# Designing a minibinder for a DUF3793 domain-containing protein

The target is a DUF3793 domain-containing protein from Lachnoclostridium.

Target sequence: MKVLARYGSSKLKKLNQMFLGLLLPCAPVIMHCRAACSLSVMHKTQEQIEVFGCFLHLILCNQLLIQPVVLTEDFTVYLIYREDMLLEKVNDARARLLLDKFNYPHGSLSNIVSRLSIRLEEYFFEEEPFPHEIGVFLGYPIEDILEFIKEDGKNSLITGYWKVYYNAQNAIKIFSSFDLAKEEIYQWYLKNQRLRF

Starting binder sequence: SNNYTAKQKANLTLVDYAFLLSAFELEKHPDDPAKQKKTKELKAEAADLQKRVKEGKDSEQDAFRKEITANIKELFGILQ

In silico complex, binder last:
């Protein structure tokens, strides 16, 4: 993938750091280890627009879906996801009970993600509590989500990609798979996707 | 107040990004008539999509999303 603009070597280093900042958090999704991730993205400056364009092109070419879920004046929050994996997460019988409490629709994934967007906007703009059910989309075990809510985020057994209350051995395996995915994507980036002149 | 649905808002956000990308592309290639022509065509397509998103039914928005992301992918391809 070629760089969109002709930049000097020091600026190109900064653009690559920005690109990795988008790429690495999404690595588990890219590697089929996770259903979805969220990113807060600025695309105001020319450099930000170019880096996000490179990232978007990569995401779309790898058959991932992207949906903006919050738009503010300064940044946009995107959900980046695999349709099949995310459908599995939101249709899990135990997770569905939590989602029903917050009036998530049944049926199309598009409608379900749009409801998450409404819940996030309520949090950002209307002083509503944070929608902890986002953990379902992000692949957190339902028991850990429910206990996090009950304990107000306190008394977890361990903290990694989420605060763990149950089945710590399984959570450690999942954390390791996410870390491995990040390493695999970083090696791929070094070989193939580094921004160049 | 803003009366757009969540699906319309998401689509309008992506179309706004397409406009930003197209403006950047036109500035980068002032002396390349083929790239100028293609970028202007994709910008016009994005403007038509914006109108259709604003006026369309919520049931049409998923299809519009696919067209908008294809437009963005093609805009980026001009820079390759």

All structures and effects on binding described here are computed, and none has been tested by experiment.

## 1. Asp62Glu/Leu79Ile

What do two conservative changes in the binder's third helix, Asp62Glu/Leu79Ile, do? The candidate scores far below the starting design, which remains the current lead.

Binder Asp62 hydrogen-bonds to target Ser110, while Leu79 has no consistent partner. After the changes, the binder cannot be placed reliably on the target. Glutamate's extra carbon may carry its charge past the serine, though this pair cannot separate the two effects.

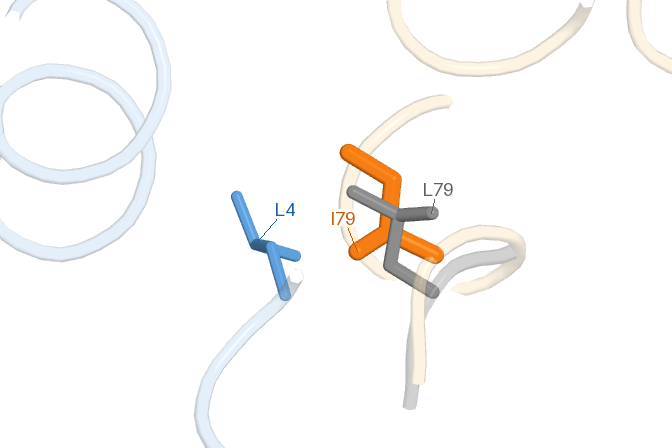
Leu79Ile is overlaid on the earlier design's pose near target Leu4, with the old side chain gray, the new one orange and the target residue blue. In every panel, a dashed line is a polar contact in that particular model; some don't hold up in repeat predictions, and the text doesn't count them.

## 2. Tyr17Val/Phe76His

How does the binder respond to Tyr17Val/Phe76His, in its first and third helices? Predicted binding is much weaker, and neither change is kept.

Binder Tyr17 rests against target His43, Ile49, Phe52 and Leu56 and hydrogen-bonds to the backbone of Ile49 and Gly53. Binder Phe76 covers target Gly53, Cys54 and His57. The candidate has no dependable bound arrangement. Valine is probably too short to fill the tyrosine's place, although the histidine may also contribute.

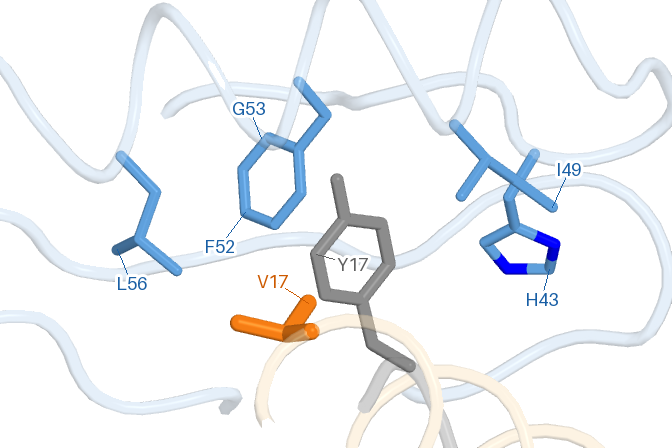
Tyr17Val is shown with target His43, Ile49, Phe52, Gly53 and Leu56.

## 3. Ala6Val/Lys7Ser

What follows from Ala6Val/Lys7Ser, early in the first helix? The calculation strongly disfavors the pair, so the current lead stands.

Binder Ala6 touches target Ser114 and Ile118, and Lys7 lies along target Ser110 and Asn111, hydrogen-bonding to both. With the changes, the binder's position becomes uncertain. Serine can form hydrogen bonds but lacks lysine's reach, a plausible cause that cannot be separated here from the valine's effect.

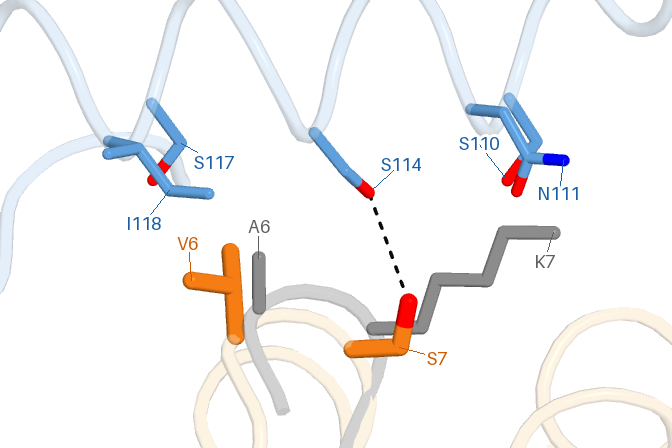
Ala6Val/Lys7Ser appears beside target Ser110, Asn111, Ser114, Ser117 and Ile118.

## 4. Lys7Arg

How does Lys7Arg, which keeps the positive charge, compare? It scores far below the current lead and is dropped.

Lysine's contacts with target Ser110 and Asn111 give way to a complex that cannot be modeled with confidence. Charge alone is apparently not enough. These small polar residues may suit lysine's compact amino tip better than arginine's broad, flat end.

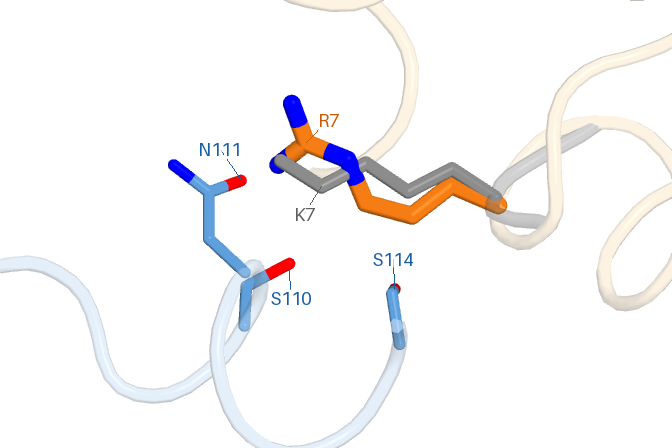
Lys7Arg is overlaid on the earlier design's pose beside target Ser110, Asn111 and Ser114.

## 5. Thr13Ala/Gln80Asp

What happens with Thr13Ala/Gln80Asp, in the first helix and at the binder's tail? Predicted binding is stronger, and this candidate becomes the current lead.

Binder Thr13 touches target Pro68, whereas Ala13 meets both Pro68 and Leu71. At the tail, Gln80 only grazes target Met1 and Lys2, while Asp80 forms a backbone hydrogen bond with Lys2. Binder Lys28 also comes near target Arg6, a possible repulsion. A small nonpolar alanine may let the helix settle closer, but either change could account for the gain.

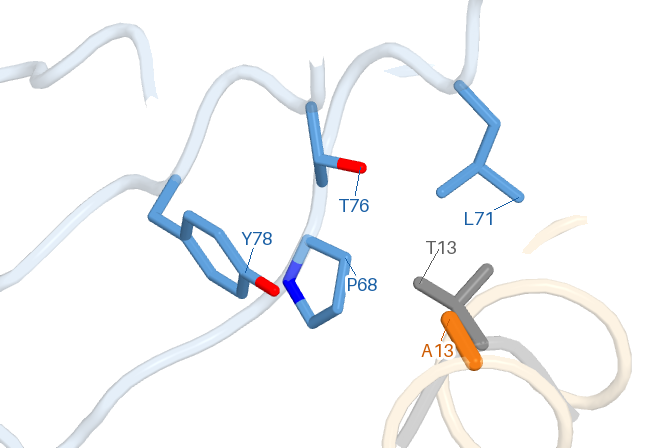
Thr13Ala is shown with target Pro68, Leu71, Thr76 and Tyr78.

## 6. Ala13Phe

What does an aromatic ring do at the same position, in Ala13Phe? It is strongly disfavored by the calculation, and alanine stays.

Phenylalanine retains the contacts with target Pro68 and Leu71 and adds target His43, Thr76 and Tyr78. Touching more residues need not mean fitting better: the ring probably crowds the place where the binder's helix crosses the target's strands.

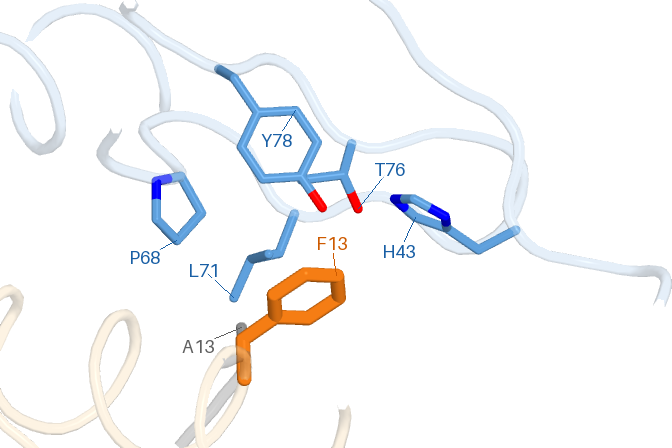
Ala13Phe appears among target His43, Pro68, Leu71, Thr76 and Tyr78.

## 7. Phe76Thr

How does the third helix take Phe76Thr, which trades a ring for a small polar side chain? The candidate scores far above the current lead and replaces it.

Like phenylalanine, threonine sits against target Gly53 and His57, but it also hydrogen-bonds to His57. Binder Lys73 and Gly77 gain backbone hydrogen bonds with that histidine, and Leu79 reaches target Gly53, although Ile72 loses contact with target Leu56. Glycine leaves a flat spot on the target helix, and removing the ring likely lets the binder draw close to it.

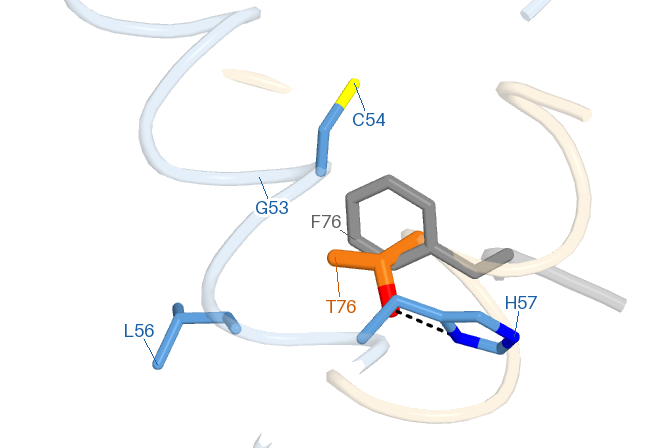
Phe76Thr is shown facing target Gly53, Cys54, Leu56 and His57.

## 8. Lys43Arg/Ile72Leu

What comes of Lys43Arg/Ile72Leu, in the second and third helices? The calculation favors the pair, and both changes carry forward.

Binder position 43 has no lasting target contact with either side chain. Ile72 touches target Leu60, while Leu72 meets Leu56 instead. Binder Thr76 also gains target Leu56, Leu79 trades target Val3 for Cys54, and Lys28 stops touching target Arg6. Leucine branches farther from the backbone and may fit this hydrophobic patch better, though its effect is not isolated.

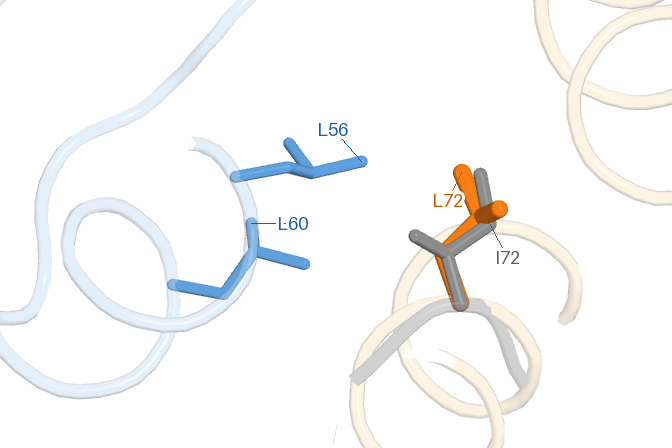
Ile72Leu is shown beside target Leu56 and Leu60.

## 9. Thr76Trp

How does the largest side chain fare in Thr76Trp? Predicted binding is far weaker, so threonine is retained.

Tryptophan still touches target Gly53 and His57 and adds Val3 and Cys54, but gives up Leu56 and the hydrogen bond to His57. The backbone bonds from binder Lys73 and Gly77 to that histidine also vanish, as does Leu79's contact with target Gly53. This reversal suggests that bulk here holds the helices apart.

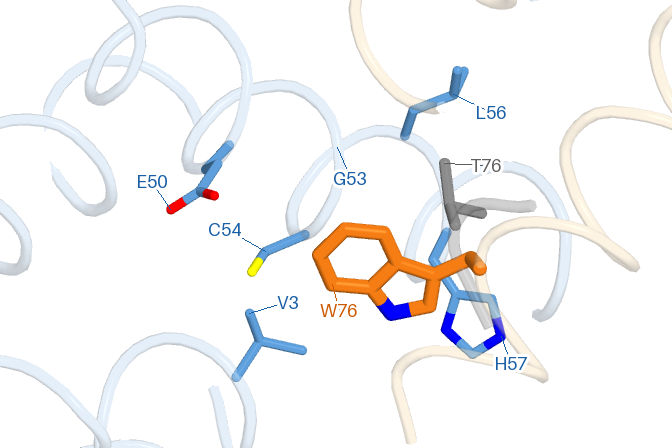
Thr76Trp appears with target Val3, Glu50, Gly53, Cys54, Leu56 and His57.

## 10. Leu14Val

What is the effect of Leu14Val, a shorter hydrophobic residue in the first helix? The candidate scores far below the current lead and is set aside.

Binder Leu14 leans on target Pro68, and with valine no trustworthy bound position emerges. Valine may fall short of the proline ring, and its branching next to the backbone is generally less suited to a helix.

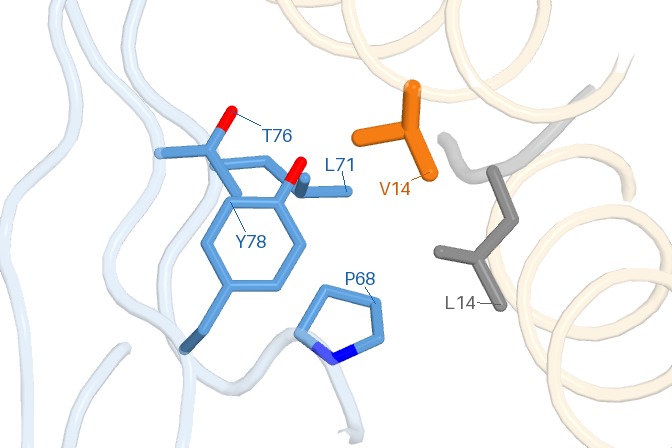
Leu14Val is shown near target Pro68, Leu71, Thr76 and Tyr78.

## 11. Tyr17Phe

What happens when Tyr17Phe removes the tyrosine's hydroxyl? Predicted binding is about the same, and the current lead keeps tyrosine.

The hydrogen bonds to the backbone of target Ile49 and Gly53 disappear, but the ring still nestles among His43, Ile49, Phe52 and Leu56 and now lies against Gly53 too. The ring's fit therefore seems to matter more than the hydroxyl.

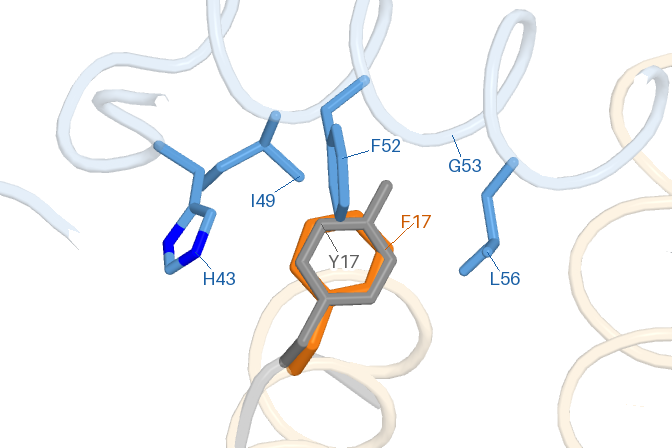
Tyr17Phe is shown among target His43, Ile49, Phe52, Gly53 and Leu56.

## 12. Leu79Ile

How does Leu79Ile behave on its own? It scores roughly level with the current lead and is not adopted.

Both side chains cover target Gly53 and Cys54, so either hydrophobic shape appears to serve. This points toward Asp62Glu as the first candidate's problem, though only indirectly, because the surrounding interface has since changed.

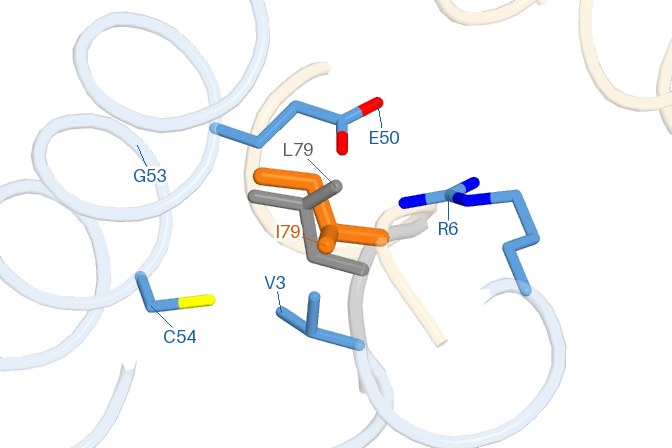
Leu79Ile appears with target Val3, Arg6, Glu50, Gly53 and Cys54.

## 13. Tyr17Phe/Pro33Asp

What about Tyr17Phe/Pro33Asp, which pairs the hydroxyl's removal with a change in the second helix? The calculation has no clear preference, leaving the current lead in place.

Binder Phe17 again preserves the ring's contacts without the hydrogen bonds. Neither proline nor aspartate at binder position 33 engages the target consistently, which fits the lack of an effect.

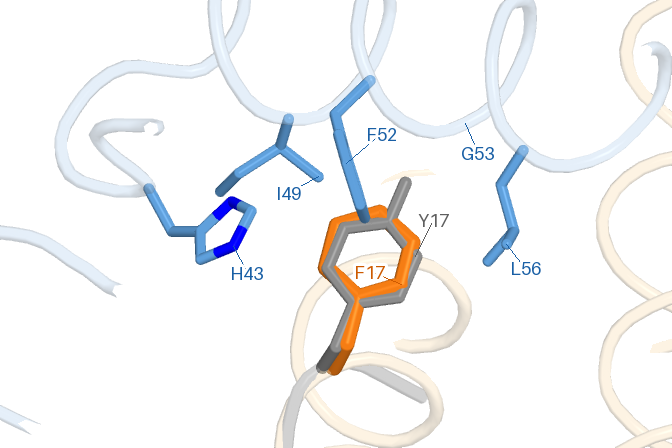
Tyr17Phe is drawn with target His43, Ile49, Phe52, Gly53 and Leu56.

## 14. Ala6Ile

What does a larger, branched side chain do in Ala6Ile? Predicted binding is essentially unchanged, and alanine stays.

Isoleucine keeps the contacts with target Ser114 and Ile118 and adds Ser117. There seems to be room here, with little reward for filling it. That tolerance makes Lys7Ser the likelier cause of the third candidate's decline.

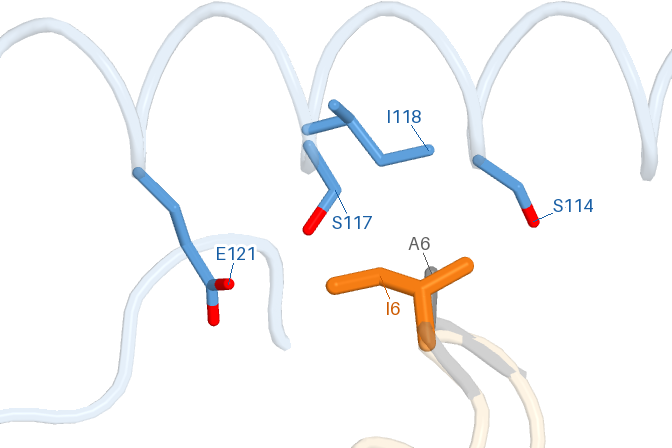
Ala6Ile is shown beside target Ser114, Ser117, Ile118 and Glu121.

## 15. Asp80Pro

How does Asp80Pro, at the binder's last residue, compare? The two designs score about alike, so aspartate remains.

In the current lead, Asp80 only brushes target His57 and no longer shows its earlier bond to Lys2. Proline makes similarly glancing contact with target Met1. The tail probably contributes little in this arrangement.

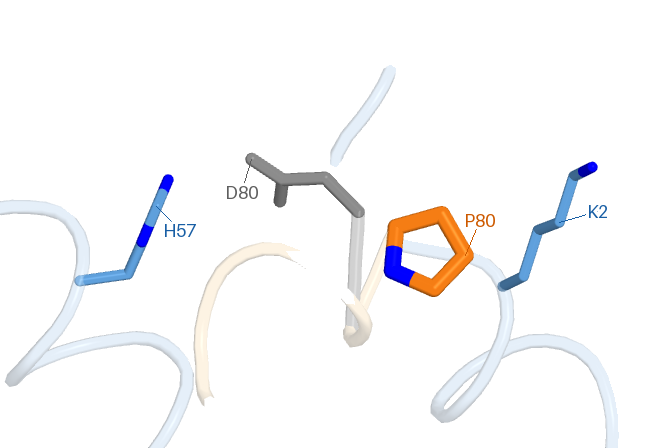
Asp80Pro is shown with target Lys2 and His57.

## 16. Leu14Tyr

What results when Leu14Tyr brings another ring into the first helix? The calculation strongly disfavors it, and leucine is kept.

Leucine's contact with target Pro68 is replaced by an uncertain placement of the whole binder. Since both smaller valine and larger tyrosine fare poorly, this site appears to select for leucine's size and shape.

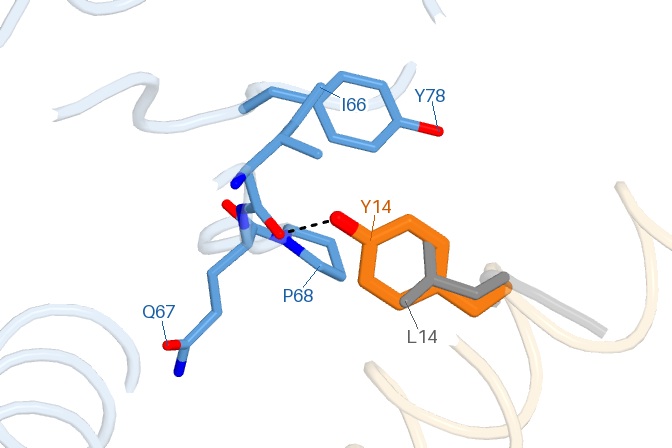
Leu14Tyr appears near target Ile66, Gln67, Pro68 and Tyr78.

## What the target asks of a binder

The best design overall is the eighth candidate, which carries Thr13Ala/Lys43Arg/Ile72Leu/Phe76Thr/Gln80Asp. It scores far above the start, and its interface is predicted with confidence.

Final binder sequence: SNNYTAKQKANLALVDYAFLLSAFELEKHPDDPAKQKKTKELRAEAADLQKRVKEGKDSEQDAFRKEITANLKELTGILD

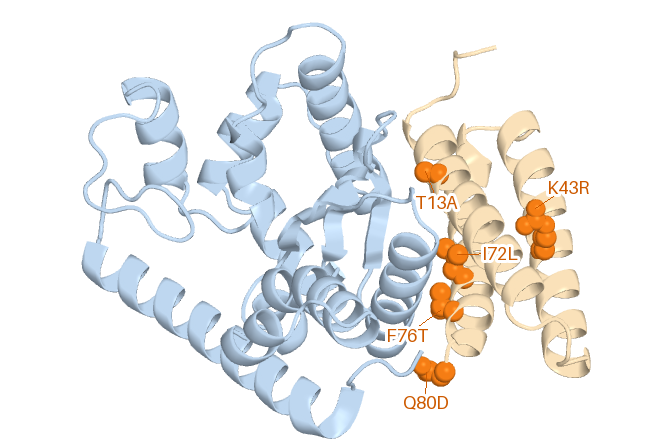
The final complex shows the target in pale blue and the binder in pale orange, with side chains that differ from the start as orange spheres.

On the binder's first helix, the predictions favor lysine at position 7 for target Ser110 and Asn111, and a small residue at 13 with leucine at 14 over target Pro68. They favor an aromatic ring at 17, either tyrosine or phenylalanine, among target His43, Ile49, Phe52 and Leu56. Salt bridges from binder Lys9 to target Glu121 and from binder Lys28 to target Glu50 flank these contacts, though no candidate tests them.

On the third helix, the clearest computed preference is for a small hydrogen-bonding residue, threonine, at 76, facing target Gly53 and His57. Leucine at 72 against target Leu56 and aspartate at 62 beside target Ser110 also appear favored, on the weaker evidence of paired changes. Binder positions 6, 33, 79 and 80 show some freedom.

The predictions argue against large rings at binder positions 13, 14 and 76, and against assuming that a similar side chain is a safe substitute: both Lys7Arg and Leu14Val sharply weaken predicted binding.